# Designing a minibinder against a Chitinophagaceae transcriptional regulator

A phenylalanine near the N-terminus stood out in the binding site of this target, a transcriptional regulator from Chitinophagaceae. It belonged to a cluster of aromatic side chains bordered by polar and charged residues, which the 92-residue starting minibinder covered with its second and third helices.

Target sequence: MLESRHFYNFFAAISEDPRINTTHISLYFSLLHFWEAHEFAIPLQVFSHDIMPLAKILSTTTYHQRLKDLNEFGYIRYEPSYKRNVGSKIYMQLNDLSTKATANT

Starting binder sequence: MSSESSEEDDAAAREALREFARALERFLAQIRENPDDDILIEALFSLYEKFVELAEGLPERARREFFRGLIKGMLALTVEVVAAQRRARRRR

Modelled complex:
């Protein structure tokens, strides 16, 4: 289960990351909300139409760009789906945020 | 077995959730007055610290329910800033 210390790592990371804006943050917590609703299943499978209303993201272009940003910046791992009826796979990476400067665990 | 103490645990969890909800409403009001990214990040830290404080004495089952509330609260704060910033841009 998620431990409270893992959220400190996330907040510390975004506080120091000037690339992160409010839409990245809303996307991240929308994914986390959806993940909790799916019993923290690994991987989390998502469609844009499930997440965009939660995050208040109005365009799919913005949604996909922010998702790619979170993946590139290390906040999530994102595996796009090439099958129409299969959602993209998301791994939330909470444990890995504190290890950007240290060995991966 | 664990159900024998669950009435007191449930009452403690409900009280923790009420106090958390009051804190959330205070942070939402703060954001509505000044929907700034720095205010959002500070509010997220503060809400999380409140969660840690209130959840520390709760049993595991109640903590899980409370964690669900934390996630919803953090999302609520964040989307309030997104919406307010969008409204402010349109008025300028």
């Amino acid at each position: 289960m998620l431990e409270s210390r893992h959220f400190y790592n996330f907040f510390a990371a975004i506080s120091e990351d000037p690339r992160i804006n409010t839409t990245h943050i809303s996307l991240y917590f929308s994914l986390l909300h959806f993940w909790e609703a799916h019993e923290f299943a690994i991987p989390l499978q998502v469609f844009s139409h499930d997440i965009m209303p939660l995050a208040k993201i109005l365009s799919t272009t913005t949604y996909h760009q922010r998702l790619k940003d979170l993946n590139e910046f290390g906040y999530i791992r994102y595996e796009p789906s090439y099958k129409r009826n299969v959602g993209s796979k998301i791994y939330m990476q909470l444990n890995d945020l504190s290890t950007k400067a240290t060995a991966n665990t | 077995m664990s159900s024998e103490s669950s009435e007191e645990d449930d009452a403690a969890a409900r009280e923790a959730l009420r106090e958390f909800a009051r804190a959330l409403e205070r942070f939402l009001a703060q954001i509505r007055e000044n929907p700034d990214d720095d205010i959002l990040i500070e509010a997220l830290f503060s809400l999380y610290e409140k969660f840690v404080e209130l959840a520390e004495g709760l049993p595991e089952r109640a903590r899980r329910e409370f964690f669900r509330g934390l996630i919803k609260g953090m999302l609520a704060l964040t989307v309030e800033v997104v919406a307010a910033q969008r409204r402010a841009r349109r008025r300028r």

All complexes were modeled, and the binding outcomes were predictions drawn from them rather than measurements. Each mutant carried substitutions in the parent sequence, meaning the best binder up to that point.

1. L44V+E49I altered binder helix 2, where L44 had rested on target F11 and F29, and E49 on target Y8. Under these substitutions, predicted affinity fell sharply, and no reliable pose emerged. Valine may have been too short to reach the phenylalanines, although its effect was not separated from that of E49I.

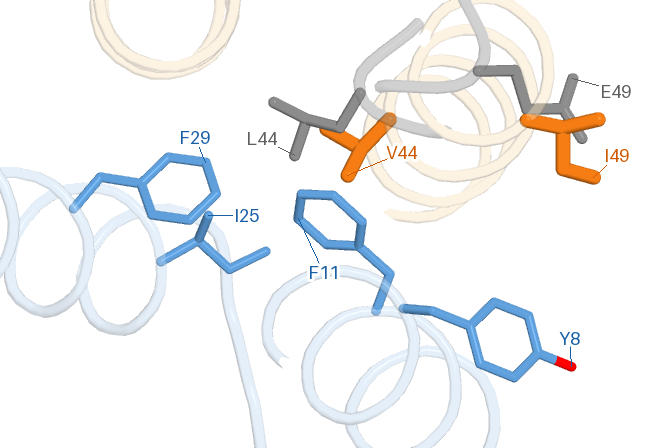
L44V+E49I beside target Y8, F11 and F29, with old side chains in gray, new ones in orange and target residues in blue. The close-ups each come from a single predicted structure, whose polar contacts are dashed; the discussion ignores those that don't recur across predictions.

2. E49I+V79I replaced the glutamate next to target Y8 and a helix 3 valine touching target A55 and K56. With this pair adopted, the target was expected to be held about equally tightly, and the parent sequence stayed. Binder I49 made no lasting contact, while I79 kept only target K56. Position 49 therefore seemed to contribute little, which pointed toward L44V as the first mutant's likelier problem.

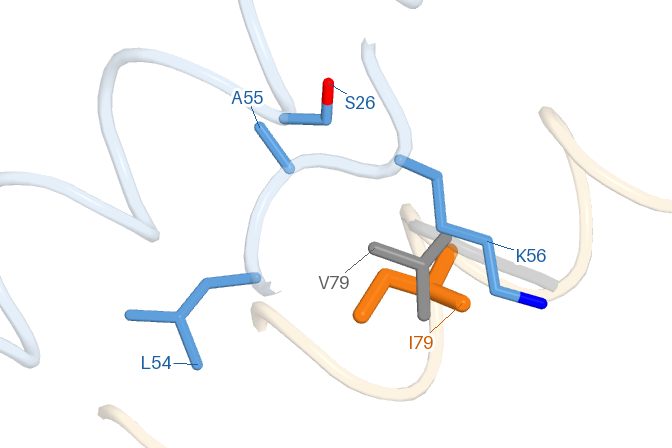
V79I near target L54, A55 and K56.

3. L40W+Y48F+R68F involved both binding helices. L40 had touched target T22, and R68 had formed a salt bridge with target E36. Binder Y48 had nestled among target S4, F7, Y8 and F11, hydrogen bonding to the backbone of S4 and R5. Next to the parent sequence, this mutant was predicted to bind far worse. It could not be placed with confidence, so contacts offered no explanation; the bulky tryptophan and the lost charge were both plausible causes.

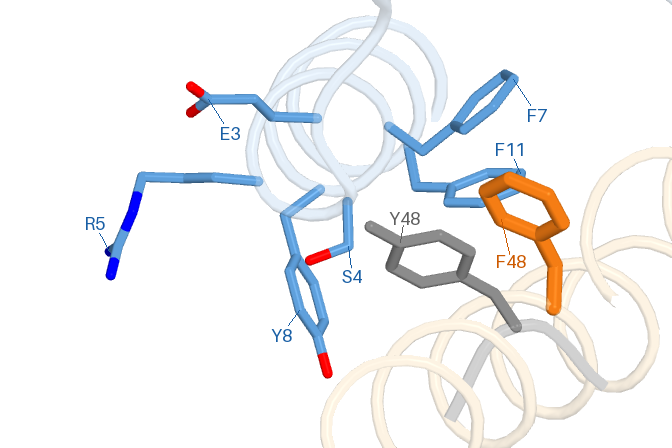
Y48F laid onto the parent's pose, near target S4, R5, F7, Y8 and F11.

4. L44Y+F45V+E49A reworked the face of helix 2, where L44 had met target F11 and F29, F45 target F11, and E49 target Y8. The mutant was expected to bind much less tightly than the parent sequence. Modeling gave no dependable complex. Enlarging one side chain while shrinking its neighbor may have spoiled the fit around target F11.

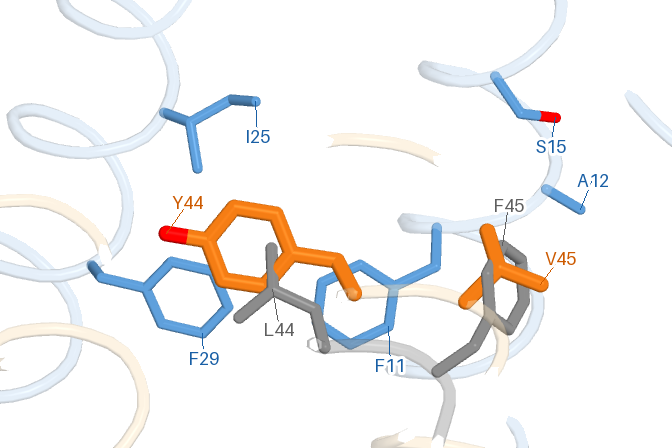
L44Y+F45V beside target F11, I25 and F29.

5. R68A+I71M changed the helix 3 arginine paired with target E36 and the isoleucine lying against target L32, H33 and E36. The computed call was much worse binding. Binder A68 still touched target E36 but could form no salt bridge, and M71 exchanged target H33 for F7. Losing the charge pair probably hurt, though a flexible methionine may also have fitted less snugly than branched isoleucine.

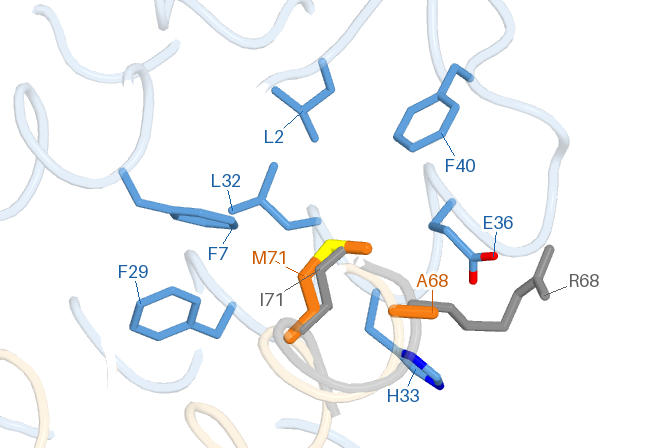
R68A+I71M among target F7, L32, H33 and E36.

6. R64Y+L70F+Q85H ran along helix 3, where R64 had contacted target M1, L70 had contacted target F7, and Q85 had grazed target T22. Under these substitutions, predicted affinity hardly moved, and none was kept. Binder Y64 hydrogen bonded to target E36 and leaned on target F40, F70 met target F11, and H85 stayed marginal. Elsewhere the binder gained contact with target I14, but L44 lost target F11, Y48 lost target F7 and I71 lost target E36. Gains and losses apparently canceled.

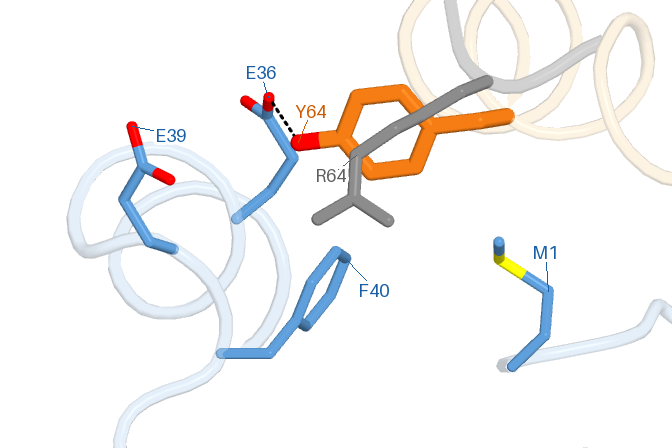
R64Y near target M1, E36 and F40.

7. F67Y+L75E+T78I also fell on helix 3. F67 had sat among target M1, L2, F7 and F40, L75 against target F29, S30 and H33, and T78 against target I25 and S26. With these adopted, the target was expected to be held far more weakly. No trustworthy pose resulted. Burying a glutamate beside target F29 was a likely cost, since a charged group must shed water to pack there.

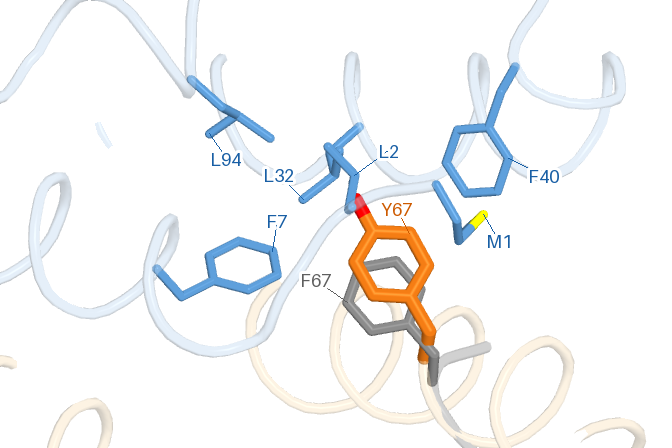
F67Y superimposed on the parent's pose, near target M1, L2, F7 and F40.

8. E49W+I71F+R86Y introduced aromatic rings. E49 had touched target Y8, and I71 target L32, H33 and E36, while R86 had hydrogen bonded to the backbone of target K56 and rested on target L58. Compared with the parent sequence, predicted binding was far worse, and the binder's placement was uncertain. Crowding at position 71 or loss of the arginine's hydrogen bond could have been responsible.

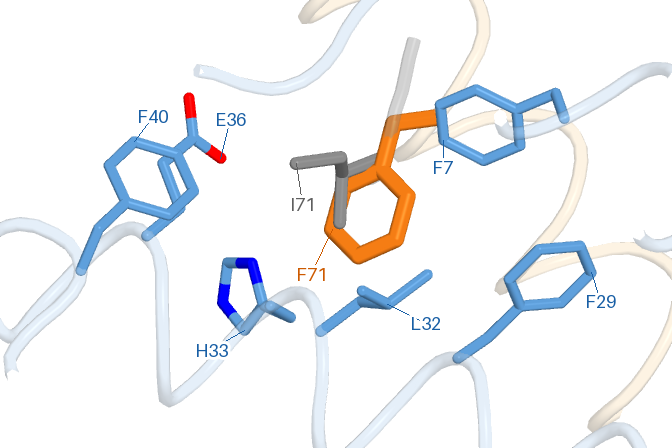
I71F among target F7, L32, H33 and E36.

9. R68Y+L75N replaced the salt-bridge partner of target E36 and the leucine covering target F29, S30 and H33. This mutant was expected to bind much less tightly than the parent sequence, and it lacked a convincing pose. Tyrosine could not supply the positive charge, and asparagine offered less nonpolar surface than leucine, so either may have loosened helix 3 from the target.

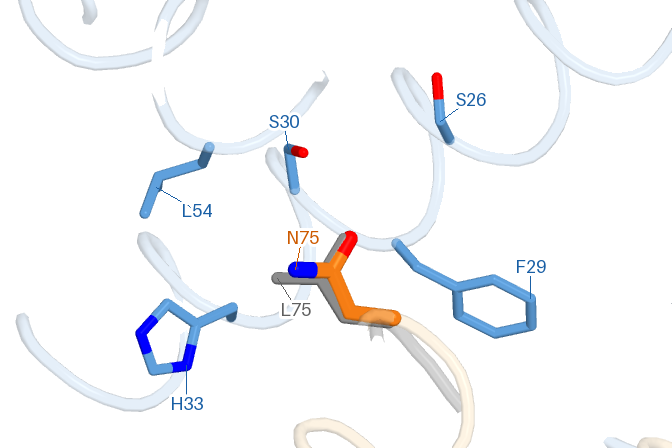
L75N overlaid on the parent's pose, beside target F29, S30 and H33.

10. Y48F+A83E removed the hydroxyl from the tyrosine bonded to the backbone of target S4 and R5, and replaced a helix 3 alanine that had no persistent contact. The computed call was far better binding, and this mutant became the parent sequence. Binder F48 lost the hydrogen bonds but stayed against target S4, F7, Y8 and F11. Binder E83 reached target K56, and M74 gained target F7. The aromatic cluster may have accommodated a plain ring more easily, and glutamate may have complemented the lysine's charge, but neither substitution was tested alone.

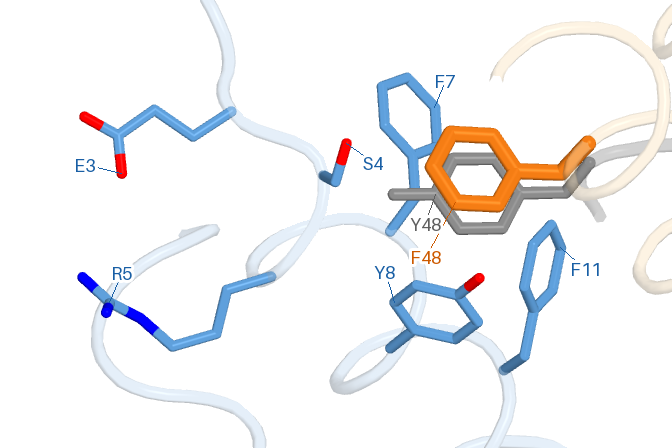
Y48F among target S4, R5, F7, Y8 and F11.

11. F67Q+L75M changed the ring contacting target M1, L2, F7 and F40, and the leucine that now lay on target S26, F29, S30 and L54. Under this pair, predicted affinity dropped steeply. Binder Q67 retained only target L2 and F7, while M75 traded target S26 for H33. Among other shifts, binder Q85 lost a hydrogen bond to target T22. Polar glutamine probably covered the hydrophobic patch poorly, though methionine may have shared the blame.

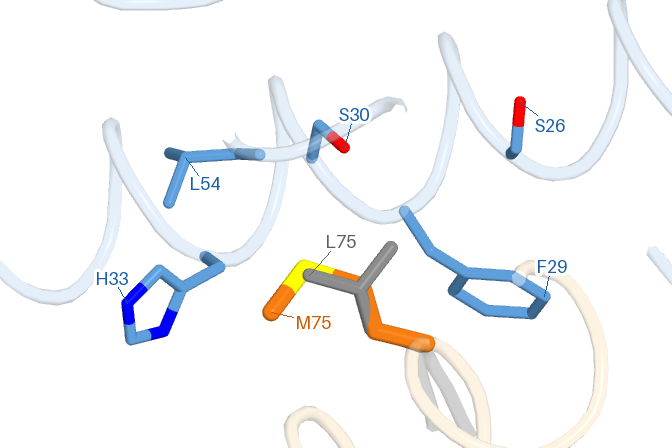
L75M beside target S26, F29, H33 and L54.

12. R68F+L75M+R86K altered that same leucine and the arginines engaging target E36 and the target K56 backbone. With these adopted, the target was expected to be held much more weakly. The modeled complex was too uncertain to read. Phenylalanine could form no salt bridge, and lysine has less reach and hydrogen-bonding capacity than arginine, so both polar anchors of helix 3 may have suffered.

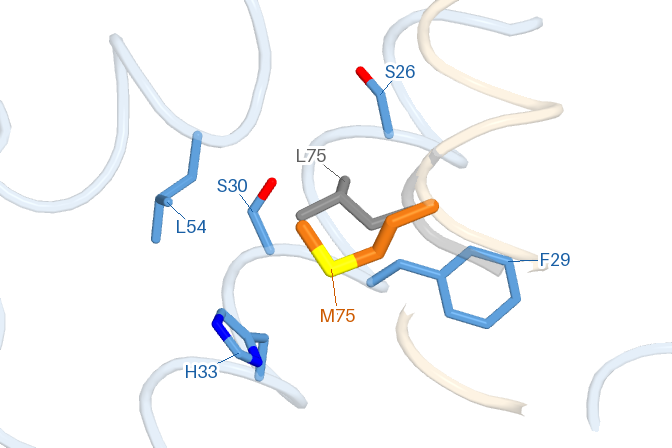
L75M with target S26, F29, S30 and H33.

13. F48L+M74D+L75I lay in the middle of the interface. F48 had contacted target S4, F7, Y8 and F11, M74 target F7, F11 and F29, and L75 target S26, F29, S30 and L54. Next to the parent sequence, the mutant was predicted to bind far worse, with no credible pose. An aspartate facing the target's phenylalanines was the most obvious mismatch, although the other substitutions also changed the shape of the core.

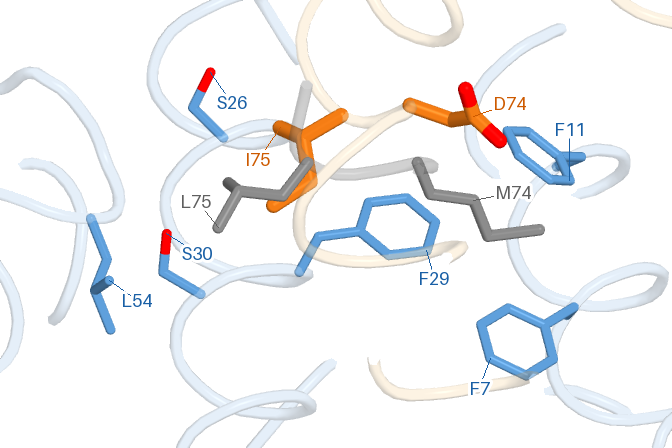
M74D+L75I near target F7, F11, F29 and S30.

14. M74A+E83F shortened the methionine spanning target F7, F11 and F29 and replaced the glutamate beside target K56. This mutant was expected to bind much less tightly than the parent sequence. Binder A74 reached only target F29, while F83 still touched target K56 but carried no charge. New contacts from binder D37 and T78 to target T22 apparently did not compensate. A gap in the core and lost electrostatic attraction were both reasonable explanations.

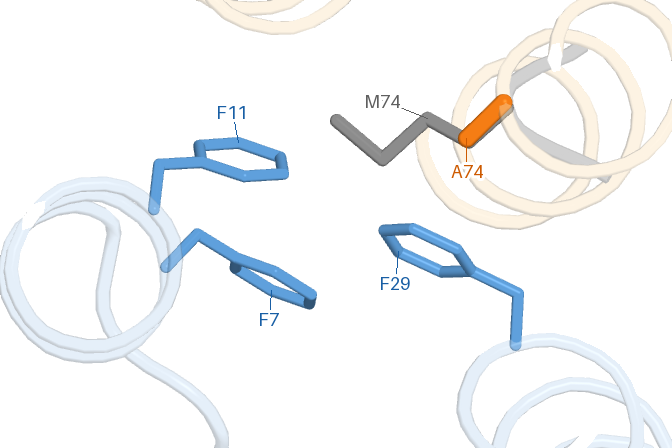
M74A facing target F7, F11 and F29.

15. F48N+E83D swapped the ring among target S4, F7, Y8 and F11 for an amide and shortened the acid next to target K56. The computed call was essentially no difference, leaving the parent sequence unchanged. Binder N48 kept those neighbors and hydrogen bonded to the backbone of target S4, while D83 formed a salt bridge with target K56. These polar interactions may have offset the smaller packing surface, suggesting that position 48 did not strictly need a ring.

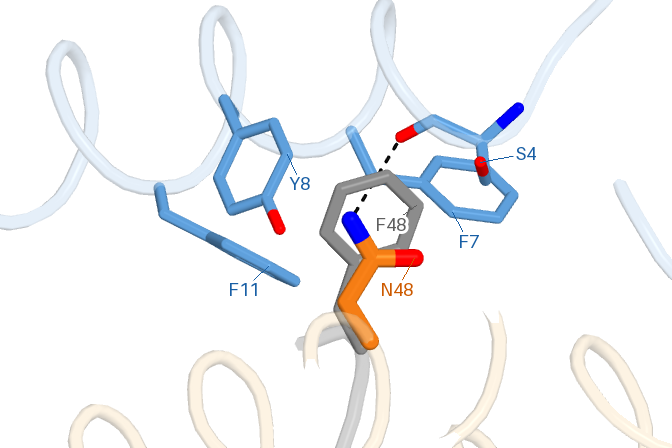
F48N among target S4, F7, Y8 and F11.

16. D37T+M74L+T78S changed a helix 2 aspartate that had brushed target T22, the methionine on target F7, F11 and F29, and the threonine on target I25 and S26. Under these substitutions, predicted affinity moved upward, and all were kept. Binder L74 held target F7 and F29, S78 preserved the threonine's contacts, and T37 only skimmed target I20, N21, T22 and I25. Binder L40 gained target I25, and E49 hydrogen bonded to target Y8. Less flexible leucine and smaller serine may have let the helices settle better, but their contributions were not isolated.

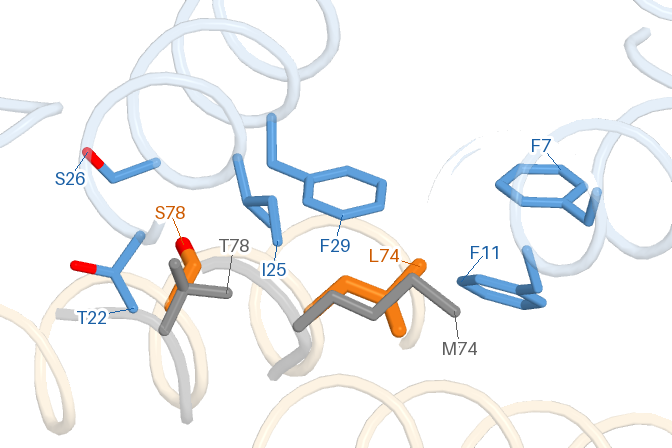
M74L+T78S near target F7, I25, S26 and F29.

The best design overall carried D37T+Y48F+M74L+T78S+A83E. It had a confidently modeled interface and was predicted to bind far better than the starting binder.

Final binder sequence: MSSESSEEDDAAAREALREFARALERFLAQIRENPDTDILIEALFSLFEKFVELAEGLPERARREFFRGLIKGLLALSVEVVEAQRRARRRR

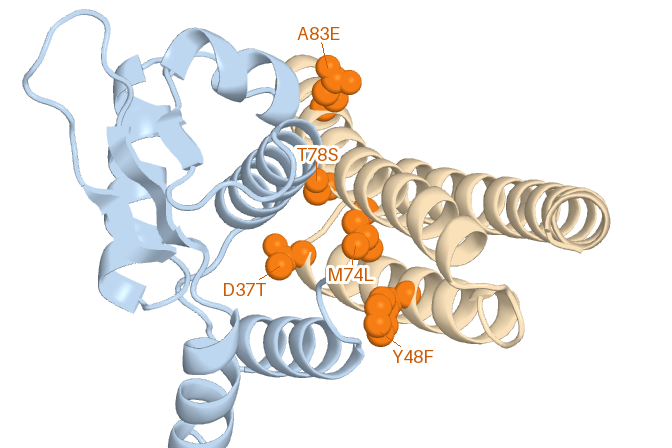
The whole final complex, with the target in pale blue, the binder in pale orange and side chains differing from the start as orange spheres.

The predictions favored a closely fitted hydrophobic core over target F7, Y8, F11 and F29, supplied by binder L44, F45, F48, F67, L74 and L75, with I71 alongside. Position 74 suited a medium-sized nonpolar side chain, leucine or methionine. Position 48 was more permissive, taking phenylalanine or, together with D83, a hydrogen-bonding asparagine.

Around that core, the predictions favored binder R68 opposite target E36, R86 on the backbone of target K56, an acid at position 83 near that lysine, and a small hydroxyl side chain at 78. Binder positions 49, 64, 70, 79 and 85 tolerated some variation.

The predictions argued against replacing R68 or R86, reshaping L44, I71 or L75, shrinking position 74 to alanine, or putting polar groups at 67, 74 or 75. Because every mutant combined substitutions, these preferences remained inferences about the individual positions.